YigI is a medium/long-chain acyl-CoA thioesterase. The site engaged by the binder, an antibody Fv, lay across several β-strands and a short adjoining loop.

Target sequence: MDQKTLEHLPPIHHHLGGHNIYWNDKNTELTIHYTALESFTNPRGTVEGGMICAMLDDVMGLFAFLANDSKPATTINLTMDFLRPCAVGEVLTKCRFIKQGKTVLNLESEAWQNNKMIARSTANFLVLD

Starting Fv: VH: QVQLQQSGAELMKPGASVKISCKATGYTYTFLFIEWVKQRPGHGLEWIGEIIVDKGITNYNEKFKGKATFTADTSSNTAYMQLSSLTSEDSAVYYCARESEEYPGTIAYWGQGTSVTVSS VL: DIKMTQSPSSMYASLGERVTITCKASQDIGNQLSWFQQKPGKSPKTLIYRADKLADGVPSRFSGSGSGQDYSLTISSLEYEDMGIYYCLQNFYDPATFGSGTKLEIK

The two are predicted to dock like this:
Amino acid sequence: MDQKTLEHLPPIHHHLGGHNIYWNDKNTELTIHYTALESFTNPRGTVEGGMICAMLDDVMGLFAFLANDSKPATTINLTMDFLRPCAVGEVLTKCRFIKQGKTVLNLESEAWQNNKMIARSTANFLVLD
Amino acid sequence: QVQLQQSGAELMKPGASVKISCKATGYTYTFLFIEWVKQRPGHGLEWIGEIIVDKGITNYNEKFKGKATFTADTSSNTAYMQLSSLTSEDSAVYYCARESEEYPGTIAYWGQGTSVTVSS
Amino acid sequence: DIKMTQSPSSMYASLGERVTITCKASQDIGNQLSWFQQKPGKSPKTLIYRADKLADGVPSRFSGSGSGQDYSLTISSLEYEDMGIYYCLQNFYDPATFGSGTKLEIK
Repeated sequence: MDQKTLEHLPPIHHHLGGHNIYWNDKNTELTIHYTALESFTNPRGTVEGGMICAMLDDVMGLFAFLANDSKPATTINLTMDFLRPCAVGEVLTKCRFIKQGKTVLNLESEAWQNNKMIARSTANFLVLD
Repeated sequence: QVQLQQSGAELMKPGASVKISCKATGYTYTFLFIEWVKQRPGHGLEWIGEIIVDKGITNYNEKFKGKATFTADTSSNTAYMQLSSLTSEDSAVYYCARESEEYPGTIAYWGQGTSVTVSS
Repeated sequence: DIKMTQSPSSMYASLGERVTITCKASQDIGNQLSWFQQKPGKSPKTLIYRADKLADGVPSRFSGSGSGQDYSLTISSLEYEDMGIYYCLQNFYDPATFGSGTKLEIK
């Protein structure tokens, strides 16, 4: 993991249990692992959907910066699909471009646990000057 | 169901400006992306740009900067495109279109088109 | 700007024939390619999203394929209602750019 990535990690990344950040061979997809804690659970004992959303926003935010010439960007909107319950433990996330526009970046991301997709998201980010 | 209703045909003189409306109905979300497309006979289709209606965020094809201006009224879910300093090159059918919610970055629904004719 | 090279510019085909229309992008567009059909005097109608996803209400004889720079639209068995002009569109890079169109006529 390079120094620019380390310097750009916000406190929320660490709070979510973020670790193991790497690119695929083509540098088109960023992966981040998270360790979901028991404190993230709802009354049913599964990880709160809002916490999974935070993980996906975190991987997409970092991707938007690293994959777009380190230009800052801010979330315009984010849409979530919750597909399966998330247990306490390891969560793997992936992010890639749908569209790399000049003003608006369109991203998609996925969350996985035990080799099954538990959530997916799409988002638009406004590129800041 | 989503529908896009455009304003009617316009006959304009050179040098004038025209404003085309695009009203979205059946839409339940607070944010709405509207794409604008130009079609001239024999010249195919050209993307003019887009607006996020509820945020007022615009993104223009460089070819149309200074020619087209997008605005919106979020209370009525209506987008507008103004074309300025009209010439015969601006005679075309203009479409508004909306992106797919399932497949972002794609065009799912098209308006009926607005014909603009600039008399020489 | 991304150039979309669409082939052929026009064609004649018989009812029941398999028809293939191609688009080549000047660079990799991440499968953000759509196909549209336009009949005379009508708005374009979306057929295919993201290279190979069939839009709702489009007959299953239509299919899309391809990746990277090379994409195809296939009609497995041509019907009279399929006459019109077909366009591809890339929307991975700004500005979004269309192919020049393929006029499909039935003989």

All structures were computed models of the complex, and all binding outcomes were predictions drawn from them, not measurements. Residues are numbered sequentially along each chain; binder residues carry the prefix VH or VL, and unprefixed residues belong to YigI. Each variant was made from the best design so far, called the reference, and compared with it, beginning with the starting Fv.

VH F31Y was expected to reduce affinity and was discarded. In the reference, this CDR-H1 phenylalanine rested against N77. Tyrosine adds only a hydroxyl, which may have been hard to accommodate, but the variant could not be placed reliably on the target, so the cause remained unclear.

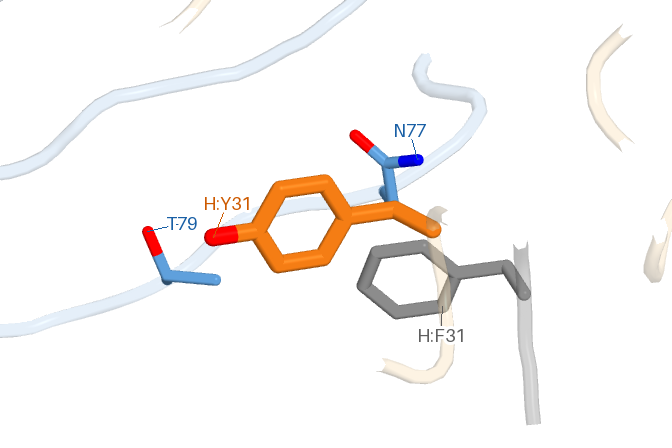
VH F31Y is shown near N77 and T79, with the old side chain in gray, the new one in orange and target residues in blue. Here and below, any dashes link polar atoms that lie close in one sampled model; the text counts only contacts that most of the models share.

With VL Q32I and VL F92W, the modelled interface deteriorated, and neither edit was kept. VL Q32 in CDR-L1 had contacted I98, while VL F92 in CDR-L3 lay along F97, I98, K99 and Q100 and shared a backbone hydrogen bond with Q100. The new contacts were uncertain; either the lost amide or the bulkier ring could have been responsible.

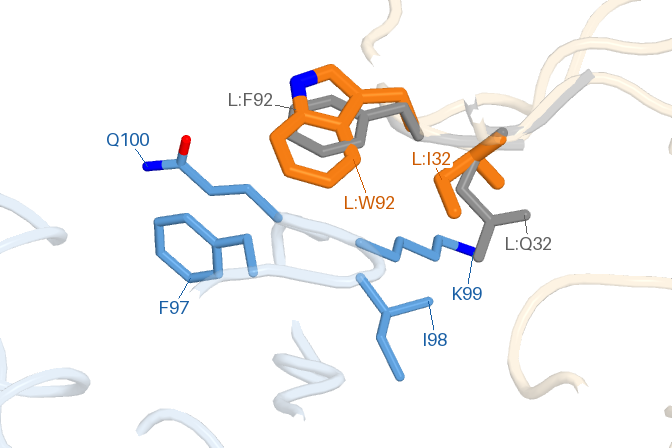
VL F92W and VL Q32I are overlaid on the reference pose beside F97, I98, K99 and Q100.

Combining VH I57T with VH G105E lowered predicted affinity, leaving the reference unchanged. VH I57 in CDR-H2 had made a hydrophobic contact with I76, and VH G105 in CDR-H3 had just grazed N106. No dependable binding mode emerged. Threonine offers less nonpolar surface, and glutamate may have forced bulk and charge into a space suited to glycine.

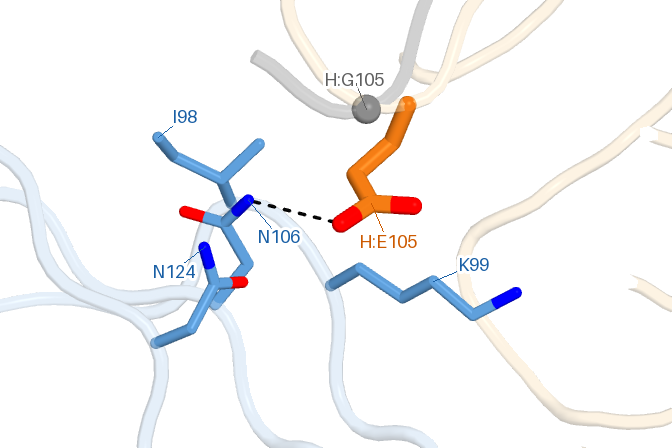
VH G105E is shown with I98, K99, N106 and N124.

VH F31H together with VL F92L was also expected to reduce affinity and was dropped. The edits replaced the ring against N77 with a smaller, polar one, and the ring along F97 to Q100 with a branched aliphatic group. Poorer packing was plausible, although the model was too uncertain to show it.

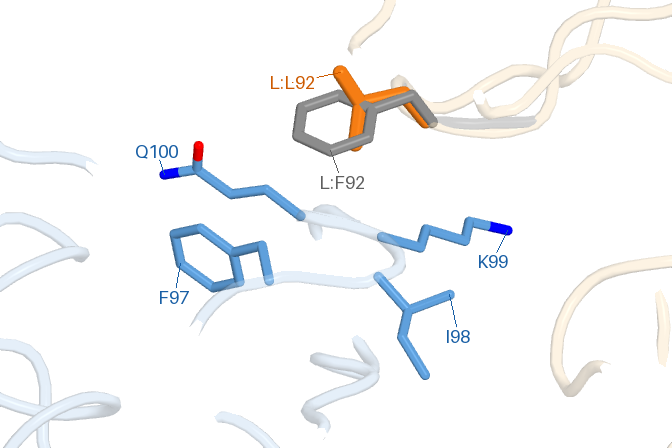
VL F92L is superimposed on the reference pose near F97, I98, K99 and Q100.

The modelled interface deteriorated with VH F33Y and VL F92Y, so the reference stood. VH F33 in CDR-H1 had leaned on N124, and VL F92 on the stretch around I98. Both rings gained a hydroxyl, which is costly to bury without a partner, but no trustworthy pose was available to check that explanation.

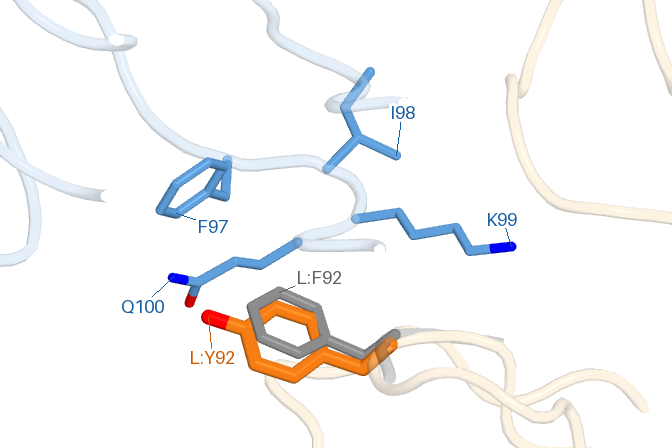
VL F92Y is placed on the reference pose alongside F97, I98, K99 and Q100.

The CDR-H2 edits VH I52T and VH N59L were expected to reduce affinity and were not retained. VH I52 had packed against I76, whereas VH N59 only brushed T103. The variant's position was unresolved, but it may have suffered from placing a polar group beside hydrophobic I76 or a nonpolar one beside the hydroxyl of T103.

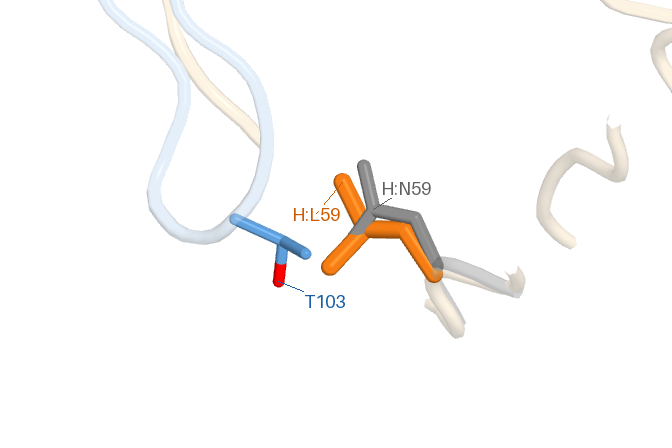
VH N59L is overlaid on the reference pose next to T103.

VL Y93A alone made the modelled interface deteriorate and was rejected. This CDR-L3 tyrosine had only marginal contact with Q100, and the variant lacked a reliable pose, so the contacts did not explain the result. The ring may have helped shape the loop that presented its neighbours to the target.

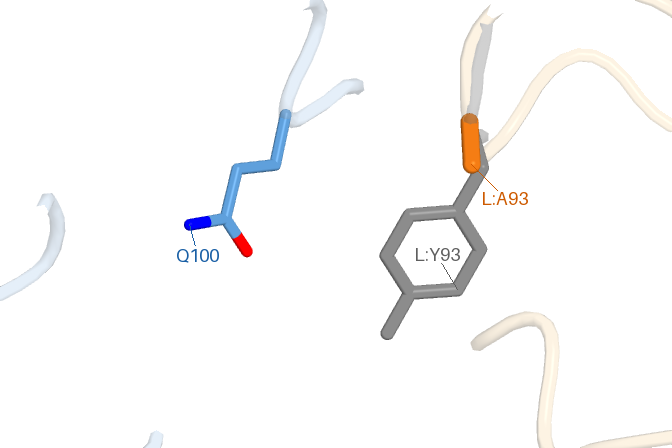
VL Y93A is superimposed on the reference pose beside Q100.

For VH E50M with VL D94K, predicted affinity fell, and the reference was retained. VL D94 in CDR-L3 had formed a salt bridge with K99, contacted G101 and K102, and hydrogen-bonded to the K102 backbone. VH E50 in CDR-H2 had been just within reach of K99. Although the new arrangement was uncertain, removing both acids and adding a lysine probably opposed this positively charged patch.

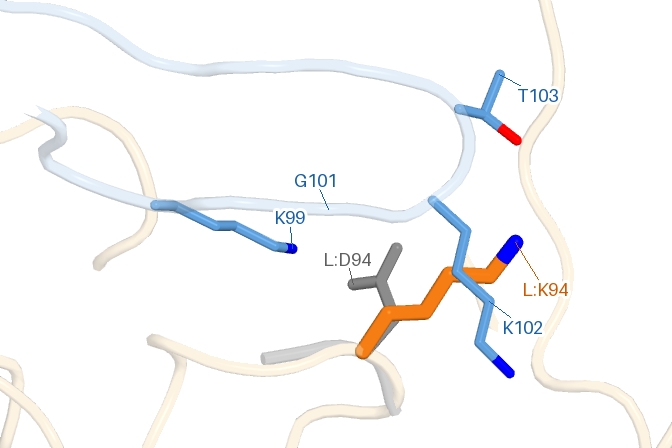
VL D94K is placed on the reference pose with K99, G101, K102 and T103.

VH F31G plus VH N59R was expected to reduce affinity and was set aside. Glycine removed the side chain that had met N77, while arginine introduced a long, positive one near T103. Lost packing or repulsion from nearby target lysines could have contributed, but the complex was not modelled with confidence.

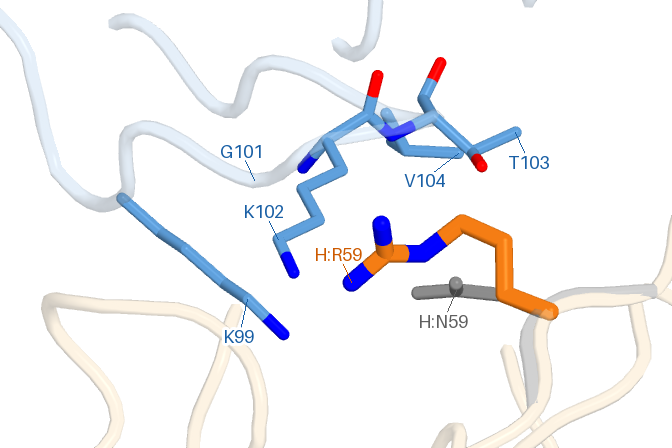
VH N59R is overlaid on the reference pose near K99, G101, K102, T103 and V104.

With VH I52W and VH P104Q, the modelled interface improved greatly, and this variant became the reference. Where isoleucine had contacted only I76, VH W52 spanned I76, N77 and N124. In CDR-H3, proline's packing against I98 and T122 gave way to hydrogen bonds from VH Q104 to N106 and N124, with packing against N106. Elsewhere, VH F33 shifted from N124 to V104, and VL Q32 gained a hydrogen bond to the I98 backbone. The broad indole probably covered the strands better, and the glutamine amide suited their asparagines, but the two contributions could not be separated.

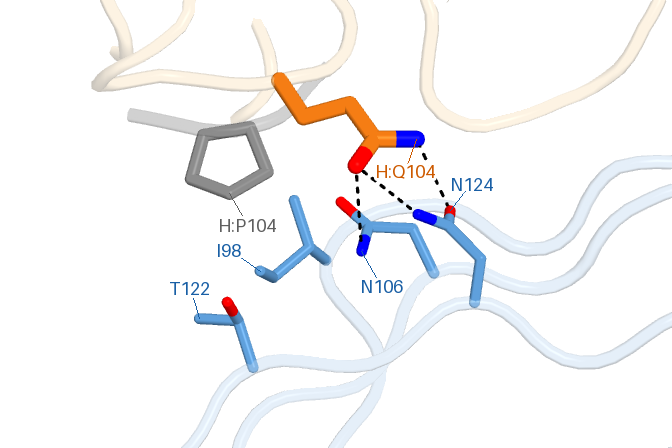
VH P104Q is shown with I98, N106, T122 and N124.

VL R50K and VL D94F were together expected to reduce affinity sharply, and neither was carried forward. VL R50 in CDR-L2 had formed a salt bridge with E108, and VL D94 had engaged K99 and the K102 backbone. No reliable pose was obtained. Lysine preserves charge but alters reach and geometry, while phenylalanine can supply neither of aspartate's polar interactions, so both pairings may have suffered.

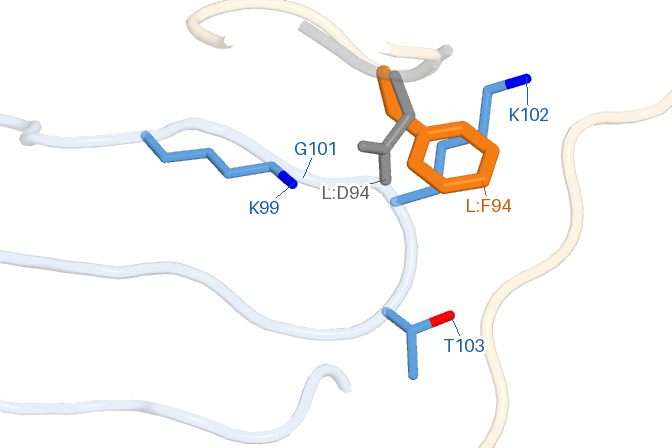
VL D94F is superimposed on the reference pose beside K99, G101, K102 and T103.

VH K55L with VH S100N was expected to enhance affinity, and both edits entered the reference. In CDR-H2, leucine touched I76 more lightly than lysine had, and VH position 100 in CDR-H3 made no persistent target contact before or after. The edited residues' own contacts therefore did not explain the gain. New packing of VH W52 against V104 and of VH I57 against T103 suggested that CDR-H2 had settled more favourably.

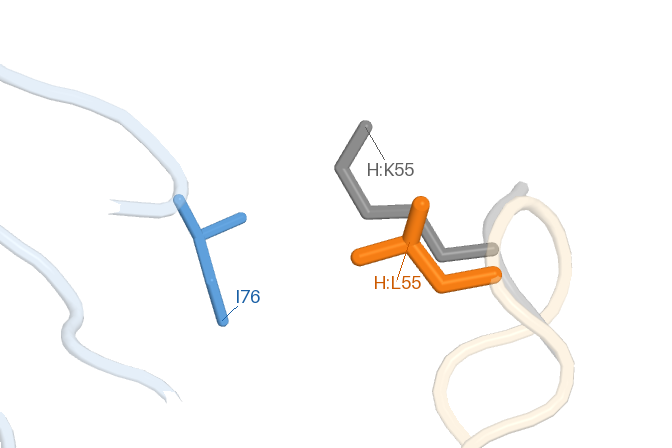
VH K55L is shown next to I76.

The modelled interface deteriorated markedly with VH Q104P and VL Q32E, which were discarded. Restoring proline removed the hydrogen bonds to N106 and N124, leaving glancing contacts with I98 and N106. VL E32 scarcely reached I98 and lost the bond to its backbone, perhaps because a carboxylate cannot donate a hydrogen bond as an amide can. The salt bridge from VL R50 to E108 and the packing of VH I57 against T103 also disappeared. Neither edit could be blamed alone.

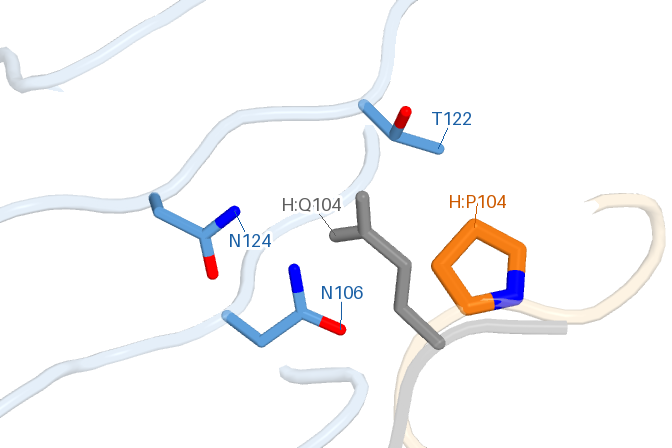
VH Q104P is shown with N106, T122 and N124.

Pairing VH F33I with VL F92S caused a large drop in predicted affinity, so the reference was kept. VH I33 lost the ring's contact with V104. VL S92 preserved the backbone hydrogen bond with Q100 but none of the packing along F97 to Q100. VH E50 also lost a salt bridge with K99, and VH I57 its contacts with T103 and V104, suggesting that one or both rings supported the wider interface.

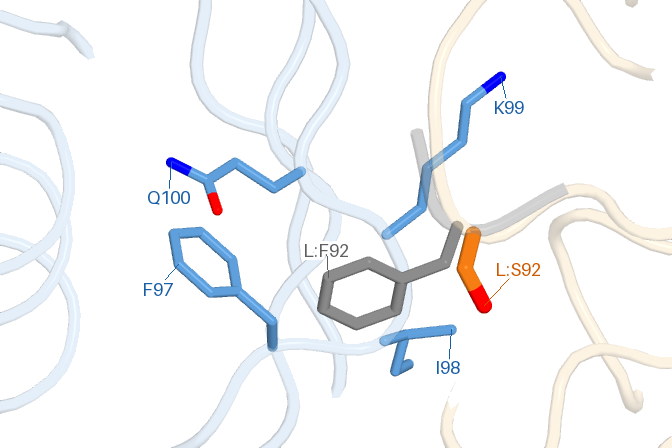
VL F92S is shown beside F97, I98, K99 and Q100.

VL Q32N was expected to enhance affinity and was adopted. The shorter amide kept the hydrogen bond to the I98 backbone while giving up packing against that residue. VH L55 now sat against I76, although VH Q104 lost its hydrogen bond to N124. Asparagine may have held the backbone bond with less conformational freedom to lose, but these mixed changes did not establish the reason.

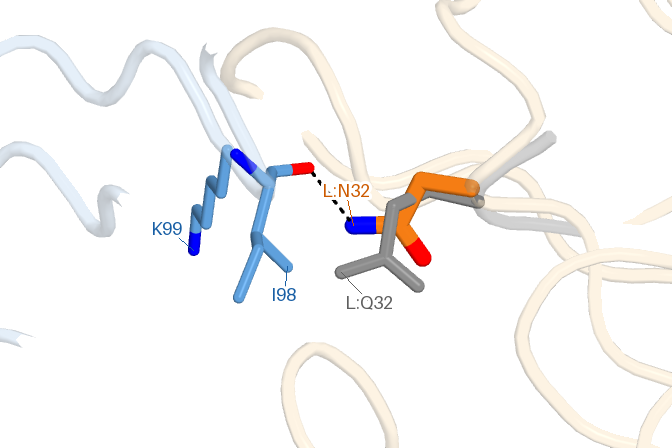
VL Q32N is shown with I98 and K99.

The best design overall carried VH I52W, VH K55L, VH S100N, VH P104Q and VL Q32N. Its interface was modelled with confidence, and its predicted affinity was far above that of the starting Fv.

Final Fv: VH: QVQLQQSGAELMKPGASVKISCKATGYTYTFLFIEWVKQRPGHGLEWIGEIWVDLGITNYNEKFKGKATFTADTSSNTAYMQLSSLTSEDSAVYYCARENEEYQGTIAYWGQGTSVTVSS VL: DIKMTQSPSSMYASLGERVTITCKASQDIGNNLSWFQQKPGKSPKTLIYRADKLADGVPSRFSGSGSGQDYSLTISSLEYEDMGIYYCLQNFYDPATFGSGTKLEIK

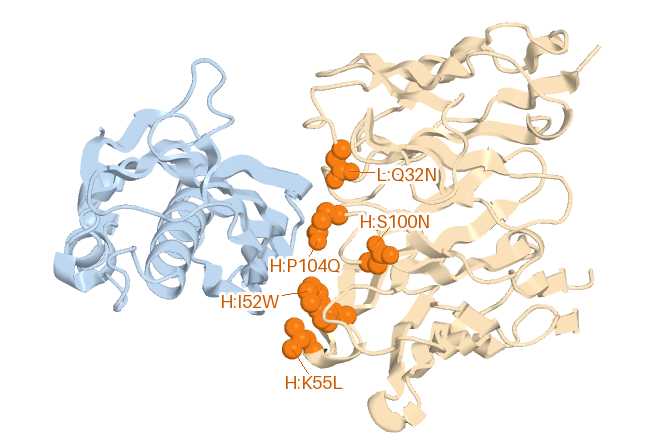
The whole final complex is shown with YigI in pale blue, the Fv in pale orange and side chains that differ from the start as orange spheres.

Taken together, the predictions favoured aromatic packing flanked by matched polar groups. On the nonpolar side, that meant phenylalanine at VL 92 along F97 to Q100, phenylalanine at VH 33 against V104, and tryptophan at VH 52 across I76, V104 and N124, supported by aliphatic VH L55 and VH I57. Charge was matched by the acids VL D94 and VH E50 at K99, and by VL R50 at E108. Short amides supplied hydrogen bonds: VL N32 to the I98 backbone, VL N91 to K99, and VH N59 to T103. Glutamine was favoured over proline at VH 104, although only in paired edits, and its clear contact in the final model was packing against I98.

The predictions disfavoured removing the acids facing K99, putting isoleucine or glutamate at VL 32, and replacing the phenylalanines at VH 31, VH 33 or VL 92, even with other aromatics. Most of these cautions rested on paired edits; only VH F31Y and the loss of the ring at VL 93 were shown individually to reduce predicted affinity.